The target was a MarR family transcriptional regulator from Actinomycetes, possibly a single domain of the full protein. The binder was a nanobody, and its site lay on target helices that mix acidic side chains with small hydrophobic patches.

Target sequence: MSKVSIAFDVLHALAVKGMAQAGPLAVSSGVSGDELNEELARITEEGLANHMAGRGLWRITPDGRAKHAQLLHEQLTDDTRQRLRPLYEQFLPLNTTFKETCTRWQIRGGAANDHTDTAYDQGLIGELGEIHAAAAGLIGRLAQVAARFGRYADRLADALTRVRGGEVKAFTGVLNESYHDIWMELHKDLLLSLDIDRATEEARQN

Starting nanobody: QVQLQESGGGLVQPGGSLRLSCAASGTDVSLGLMGWYRQAPGKERELVASILGRRIIRYAESVEGRFTISRDNVKNTLYLQMNSLKPEDTAMYYCRDLLQNSWGQGTQVTVSS

Folding the sequences together gives this model.
């Protein structure tokens, strides 16, 4: 990868996540090892991120978000954004479906799901598989417009494999590289790429 | 090009039943997120029911227990069975492929005594 591509990919991964450890940033950016560490040091020195060394976390700063927005705008043409917009509109109803399935994974009959009812959980895992098939198709179309979206396909597939293997936290666990974590990153990436304010968009959908 | 053709609307008395059909071409209803919407005069379109795969079926609260969405993958057709119809179900009913953002022309359902 070029140094310009590395710089964007790392800052973009951090902008999407907001705050992350190096391991998750390597997975989402596709940049690893010494190249990732050098880039994280550079953006920290430039004031684009804060390093919370005791926790091994980097957090994007307001200056980092501004620089990221500039770089993202330079990378995406108006034509590319116009091609992404109808795909984002296709994502919205799938996102509604996914959130409803996630709620039933977490909450059953008004209480936290304790995951002891295997038939109930297997039904929801089946639903996730059906959502995944639709999402994989949509991500393929997104990747034809902007190649970086293609990374979400493998990440979601890996999370689904973990869910099917019995890892309960791989479905909706926070900071677990769960299906939900990756899904929310995809949604955030689309909002950033289209320069859509999340609060305004949520109001429009309701 | 996706084309969706609704049929089966009409005039029915309260408590009656109707079955709407949506014949699809240019899309595979088995792979799509398919839905029925309705629009009463002066109101916005609202989702009535949707289906994805075999397992993911959603209903608007106002129709749950009375309406059933289904599909026939061989005929590539989406259905809405509407039972226990009420005057407030009166609307133009539309078939939609949500992932292609394609709409049918609509079929009128009128529930009146």
């Amino acid at each position: 990868m070029s140094k310009v591509s590395i710089a964007f990919d790392v800052l973009h991964a951090l902008a999407v996540k907001g705050m992350a450890q190096a391991g998750p940033l390597a997975v989402s950016s596709g940049v690893s090892g010494d190249e990732l560490n050098e880039e994280l040091a550079r953006i920290t020195e430039e004031g684009l991120a804060n390093h919370m060394a005791g926790r091994g976390l980097w957090r994007i700063t307001p200056d980092g978000r501004a620089k990221h927005a500039q770089l993202l705008h330079e990378q995406l043409t108006d034509d590319t954004r116009q091609r992404l917009r109808p795909l984002y509109e296709q994502f919205l109803p799938l996102n509604t479906t996914f959130k409803e399935t996630c709620t039933r994974w977490q909450i059953r009959g008004g209480a936290a799901n304790d995951h002891t009812d295997t038939a109930y959980d297997q039904g929801l895992i089946g639903e996730l598989g059906e959502i995944h098939a639709a999402a994989a198709g949509l991500i393929g179309r997104l990747a034809q417009v902007a190649a970086r979206f293609g990374r979400y396909a493998d990440r979601l597939a890996d999370a689904l494999t973990r869910v099917r293997g019995g890892e309960v936290k791989a479905f909706t666990g926070v900071l677990n590289e769960s299906y939900h974590d990756i899904w929310m990153e995809l949604h955030k990436d689309l909002l950033l790429s289209l320069d859509i304010d999340r609060a305004t968009e949520e109001a429009r959908q309701n | 090009q996706v084309q969706l053709q609704e049929s089966g609307g009409g005039l029915v008395q309260p408590g009656g039943s109707l079955r709407l059909s949506c014949a699809a071409s240019g899309t595979d209803v088995s792979l799509g997120l398919m839905g029925w919407y309705r629009q009463a005069p002066g109101k916005e379109r609202e989702l009535v029911a949707s289906i994805l795969g075999r397992r993911i079926i959603r209903y608007a609260e106002s129709v749950e227990g009375r309406f059933t969405i289904s599909r026939d993958n061989v005929k590539n057709t989406l259905y809405l069975q509407m039972n226990s119809l009420k005057p407030e179900d009166t609307a133009m009913y539309y078939c939609r492929d949500l992932l292609q953002n394609s709409w049918g022309q609509g079929t009128q359902v009128t529930v009146s005594s």

Nothing here was measured: every structure and every effect on binding is a prediction. Residues are numbered sequentially along each chain, without an antibody numbering scheme.

At the start, the nanobody's CDR2 loop lay against the target's Thr97, Glu100, Glu127, Glu130 and Ile131, while CDR1 and CDR3 met Pro93. Each design was built on the best one so far, called the parent, and compared with it.

## Design 1: Leu52Asn

Leu52, in the binder's CDR2, rested against the target's Ile131. With Leu52Asn, predicted binding went down sharply. No reliable pose emerged, but a polar amide is probably a poor partner for isoleucine's hydrocarbon side chain.

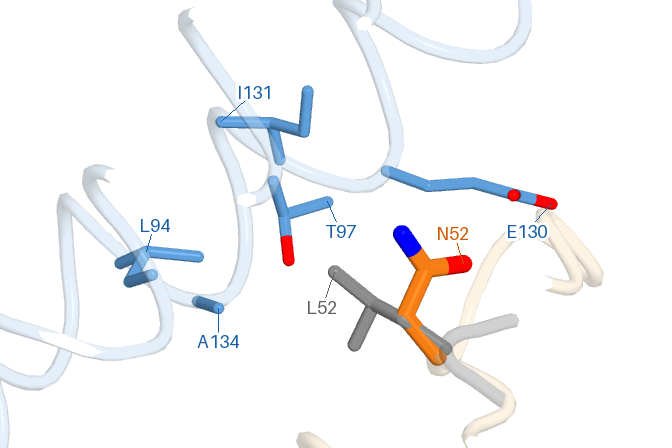
Leu52Asn laid onto the parent's pose near Leu94, Ile131 and Ala134, with the old side chain gray, the new one orange and target residues blue. Each close-up shows one of several predicted models, with close polar atoms joined by dashes; the text goes by what most predictions agree on, which may be fewer bonds.

## Design 2: Arg58Asp

Arg58, also in CDR2, formed salt bridges with the target's Glu100 and Glu127, though it sat near the like-charged Arg104. Swapping in aspartate yielded a looser predicted binder, with no dependable pose. The likely problem was a short, negative side chain where a long, positive one had paired with glutamates.

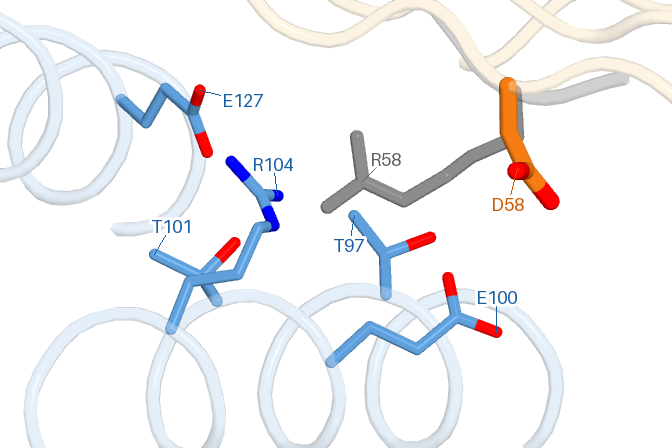
Arg58Asp with the target's Glu100, Arg104 and Glu127.

## Design 3: Leu52Arg + Leu99Tyr

These swaps replaced Leu52, which leaned on the target's Ile131, and CDR3's Leu99, whose backbone hydrogen-bonded to the target's Gln90. The result was predicted to bind far more loosely than the parent, and its placement was uncertain. A charge beside Ile131 may have been costly, but the two swaps could not be separated.

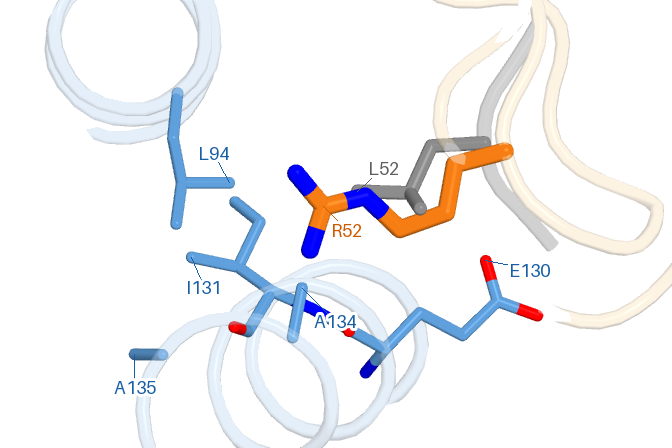
Leu52Arg laid onto the parent's pose near the target's Glu130, Ile131 and Ala134.

## Design 4: Arg58Asn

Here a neutral amide replaced the arginine that bridged the target's Glu100 and Glu127. Carrying Arg58Asn, the nanobody was expected to bind worse than the parent and had no convincing pose. Asparagine adds no negative charge, so losing arginine's charge and reach seemed enough to hurt.

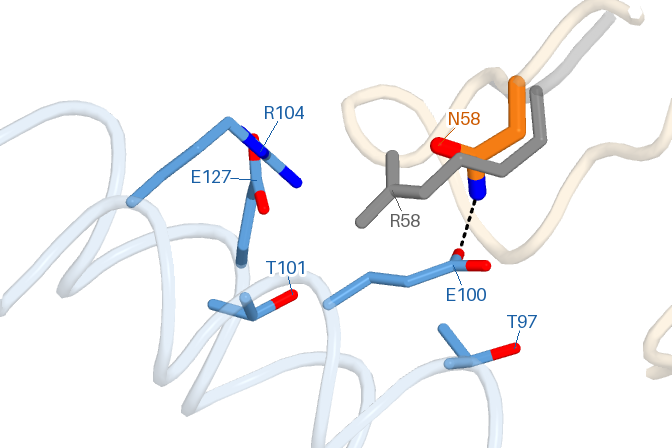
Arg58Asn with the target's Thr97, Glu100 and Glu127.

## Design 5: Ile56Met

Ile56, in CDR2, nestled against the target's Thr97, Glu127 and Ile131. With methionine there, computed binding deteriorated badly, and the nanobody could not be placed with confidence. Both residues are hydrophobic, so shape was the likelier issue: methionine is longer, more flexible and unbranched.

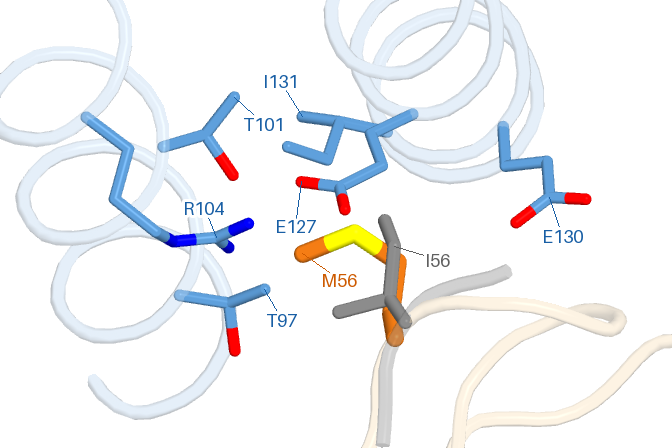
Ile56Met among the target's Thr97, Glu127 and Ile131.

## Design 6: Gly53Trp + Arg54Gly

In CDR2, Gly53 only grazed the target's Glu130, while the backbone of Arg54 hydrogen-bonded to it. For the double variant, predicted affinity fell steeply, leaving no trustworthy pose. Added bulk at 53, added flexibility at 54, or both could have disturbed the loop.

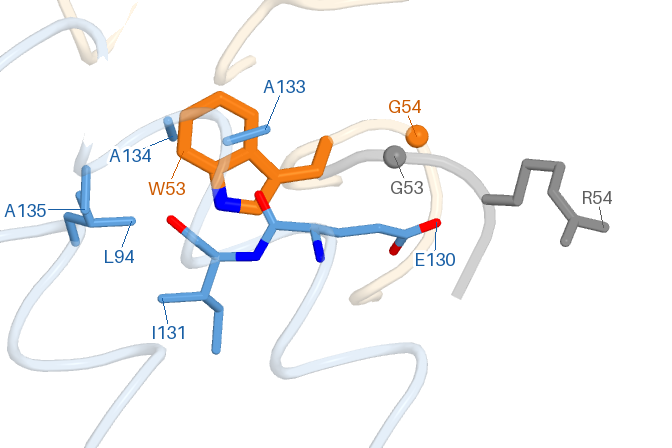
Gly53Trp + Arg54Gly laid onto the parent's pose near the target's Glu130, Ala133 and Ala134.

## Design 7: Ile56Val

This swap trimmed one carbon from the isoleucine that touched the target's Thr97, Glu127 and Ile131. Predicted binding went up, and this design became the parent. Val56 gave up Thr97, kept Glu127 and Ile131, and gained a backbone hydrogen bond to the target's Glu130. Unlike methionine, a shorter branched side chain may have let the loop settle closer.

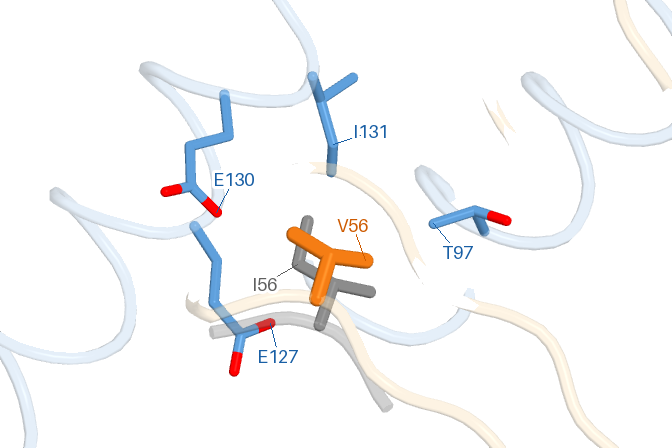
Ile56Val with the target's Thr97, Glu127, Glu130 and Ile131.

## Design 8: Gly53Asn

The binder's Gly53 had only glancing contact with the target's Glu130. Putting asparagine there yielded a much looser predicted binder with no settled pose. Such slight contact hardly explained the loss. Perhaps the loop needed a backbone angle that glycine adopts easily, or had no room for a side chain.

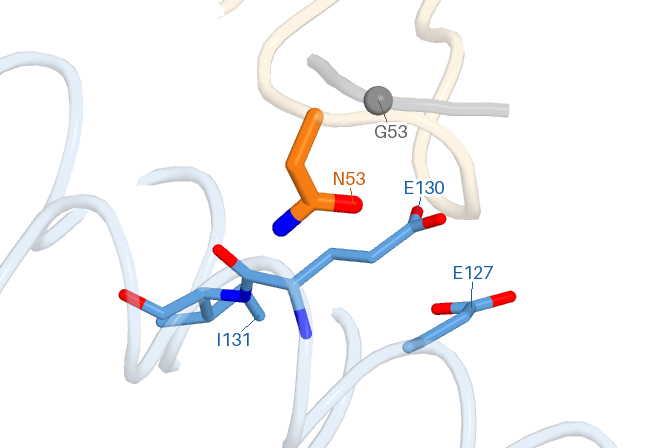
Gly53Asn laid onto the parent's pose near the target's Glu127, Glu130 and Ile131.

## Design 9: Gly53Trp

Tryptophan now replaced the same glycine, beside the target's Glu130, with Arg54 left in place. The resulting nanobody was predicted to be a far looser binder than the parent, again without a credible pose. Gly53Trp was therefore damaging on its own, consistent with a tight space or a turn that depends on glycine.

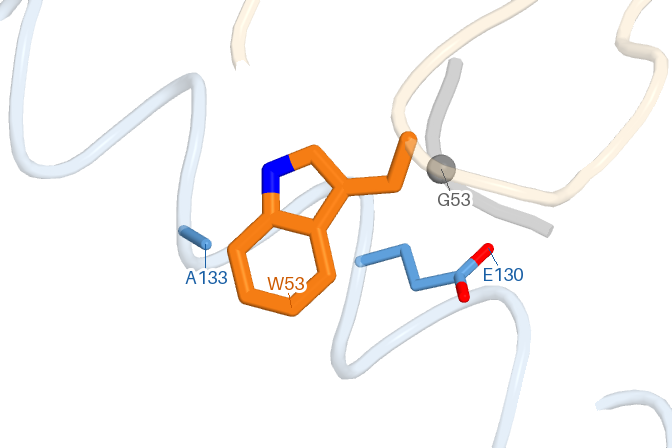
Gly53Trp laid onto the parent's pose beside the target's Glu130 and Ala133.

## Design 10: Leu52Tyr

In this parent, Leu52 touched the target's Ala134 as well as Ile131. Carrying tyrosine instead, the nanobody was expected to bind much worse, and its position was unresolved. A broad ring with a polar tip probably fitted this small hydrophobic patch poorly.

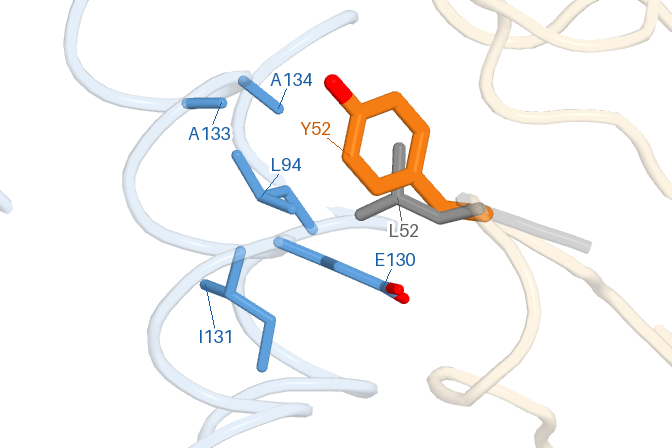
Leu52Tyr with the target's Leu94, Ile131 and Ala134.

## Design 11: Arg54Ser + Arg55Lys

Both CDR2 arginines hydrogen-bonded through their backbones to the target's Glu130, and Arg55 also lay along Gly126, Glu127 and Glu130. With the pair of swaps, computed binding improved over the parent, and both were carried forward.

Lys55 kept the arginine's contacts, while Ser54 kept its backbone bond and added a side-chain hydrogen bond to Glu130. A short hydroxyl group suits a nearby carboxylate and may have helped, although neither swap was tried alone.

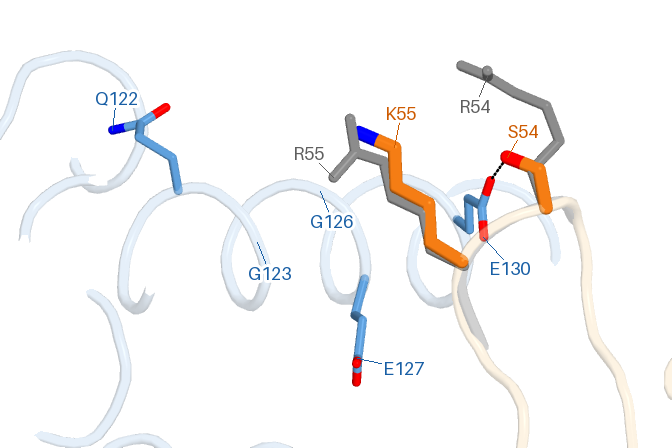
Arg54Ser + Arg55Lys with the target's Gly126, Glu127 and Glu130.

## Design 12: Leu98Ala

Leu98, in CDR3, sat against the target's Pro93. For the Leu98Ala variant, predicted affinity rose, making it the new parent. Ala98 still touched Pro93, so the contacts did not explain the gain. A methyl group may simply have covered the proline with less crowding.

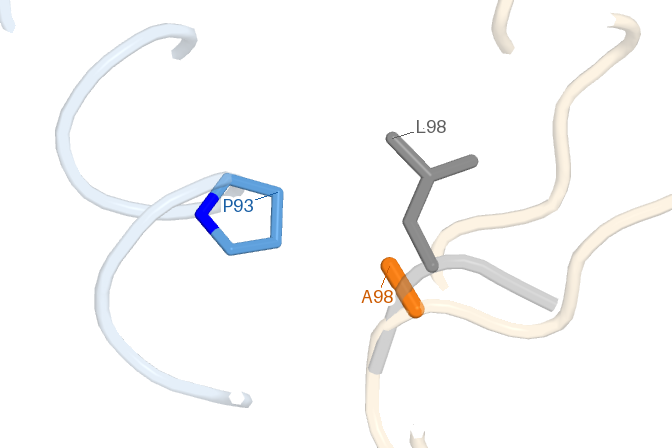
Leu98Ala beside the target's Pro93.

## Design 13: Ser54Gly + Leu99Phe

Ser54 held the target's Glu130 through backbone and side chain, while Leu99 by now only brushed the target's Gln90, Ala134 and Arg141. With both swapped, predicted binding dropped a long way.

Phe99 gained contact with the target's Leu94 and Ala134, but Gly54 kept only the backbone bond, and the binder's Lys55 came away from Glu127. The new hydrophobic contact apparently did not make up for a loosened CDR2.

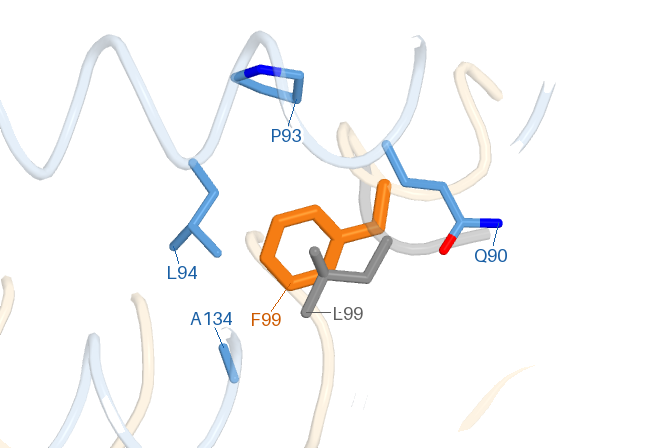
Leu99Phe with the target's Gln90, Pro93, Leu94 and Ala134.

## Design 14: Ser54Gly

This time only Ser54, with its hydrogen bonds to the target's Glu130, was changed. The swap yielded a looser predicted binder. Gly54 retained the backbone bond, but the hydroxyl's bond was gone, as was the one from Val56's backbone to Glu130. Serine thus seemed to steady the loop. The drop was smaller than in Design 13, suggesting that Phe99 had added a cost of its own.

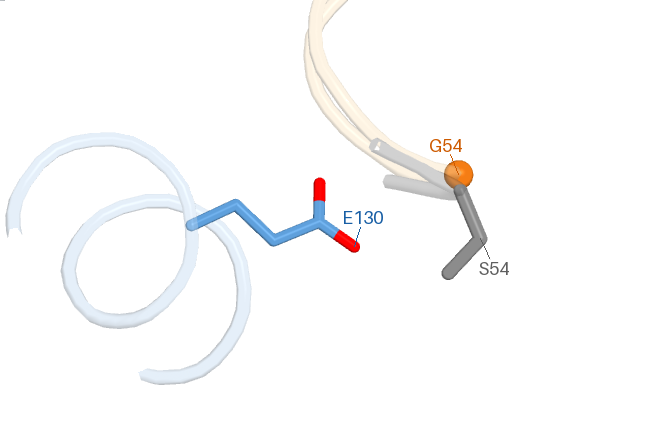
Ser54Gly beside the target's Glu130.

## Design 15: Leu52Phe

Phenylalanine replaced the leucine lying on the target's Ile131 and Ala134. This nanobody was predicted to bind far more loosely than the parent, and no firm pose was found. Since a ring without tyrosine's hydroxyl also fared badly, the patch seemed to need leucine's size and shape as well as its hydrophobicity.

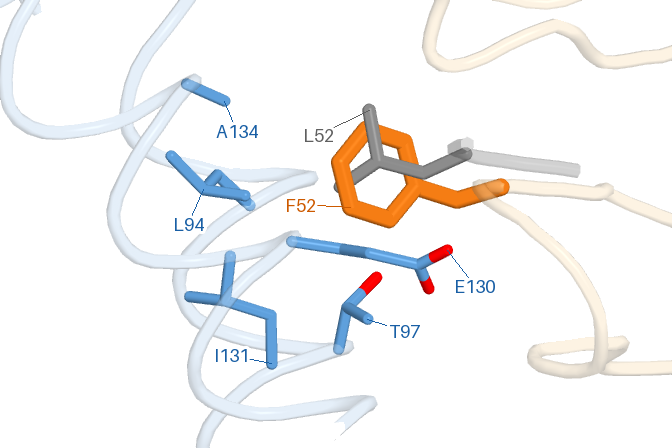
Leu52Phe with the target's Leu94, Ile131 and Ala134.

## Design 16: Arg58Gln + Arg96Gly

Besides its salt bridges to the target's Glu100 and Glu127, Arg58 now hydrogen-bonded to Thr101 and the backbone of Thr97. CDR3's Arg96 only skimmed the target's Glu89 and Pro93. Carrying both swaps, the nanobody was expected to bind much worse.

Gln58 touched Thr97 and Glu100 without those polar bonds, and Gly96 made no lasting contact. The binder's Leu99 regained its backbone bond to Gln90, but Lys55 lost Glu127. The missing salt bridges probably mattered, though Gly96 may also have unsettled CDR3.

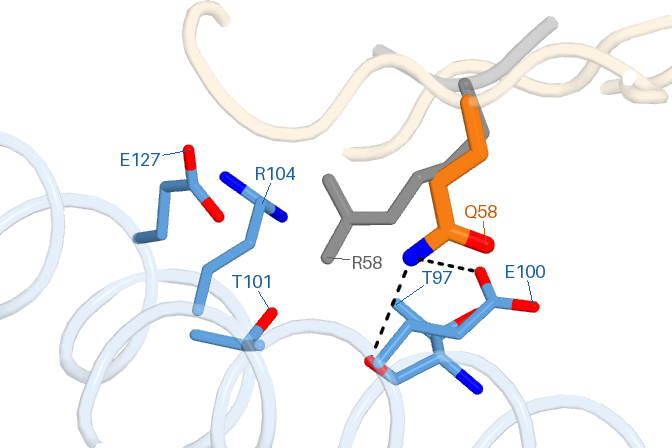
Arg58Gln with the target's Thr97, Glu100, Thr101 and Glu127.

## Design 17: Arg58Leu

This swap put a hydrophobic side chain in place of the arginine linking the target's Thr97, Glu100, Thr101 and Glu127. Computed binding deteriorated versus the parent. Leu58 touched only Glu100, and the binder's Lys55 again lost Glu127. As with the other replacements here, escaping the target's Arg104 apparently could not offset the loss of arginine's polar bonds.

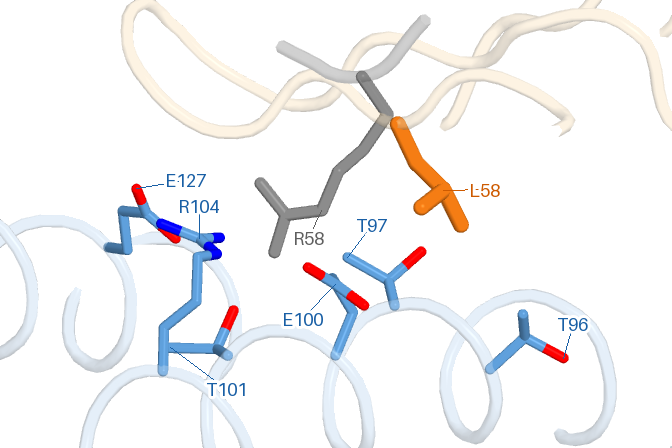
Arg58Leu with the target's Glu100, Arg104 and Glu127.

## The best design and what the target favored

Design 12 was the best overall, carrying Arg54Ser + Arg55Lys + Ile56Val + Leu98Ala. It was predicted to bind far better than the starting nanobody, with moderate confidence in the modelled interface.

Final nanobody: QVQLQESGGGLVQPGGSLRLSCAASGTDVSLGLMGWYRQAPGKERELVASILGSKVIRYAESVEGRFTISRDNVKNTLYLQMNSLKPEDTAMYYCRDALQNSWGQGTQVTVSS

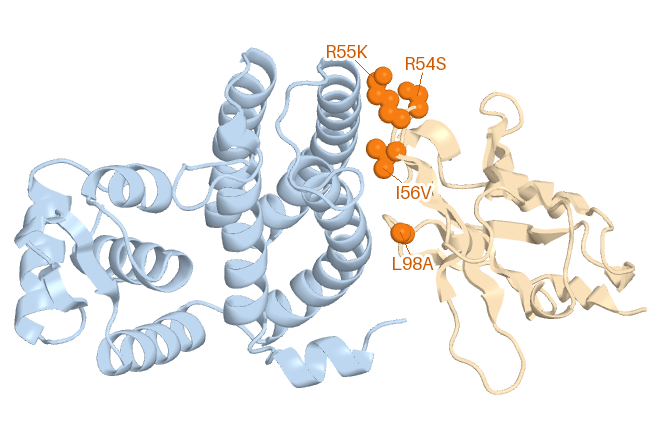
The whole final complex, with the target pale blue, the binder pale orange and the side chains that differ from the start as orange spheres.

The predictions favored an interface carried by CDR2. At binder position 52 they preferred leucine against the target's Ile131 and Ala134, and at 53, glycine. Positions 54 to 56 held the target's Glu130 through their backbones, and did best with serine's hydroxyl at 54, lysine lying along the helix at 55 (tried only together with that serine) and a compact valine at 56. Position 58 called for arginine, long and positive enough to bridge Glu100 and Glu127. At the target's Pro93, the binder's Leu33 and a small alanine at 98 supplied hydrophobic contact.

The predictions argued against polar or aromatic residues at 52, added side chains at 53, glycine at 54, methionine at 56 and giving up the positive charge at 58. Aromatic rings at 99 also looked unpromising, though they were only tried alongside other swaps.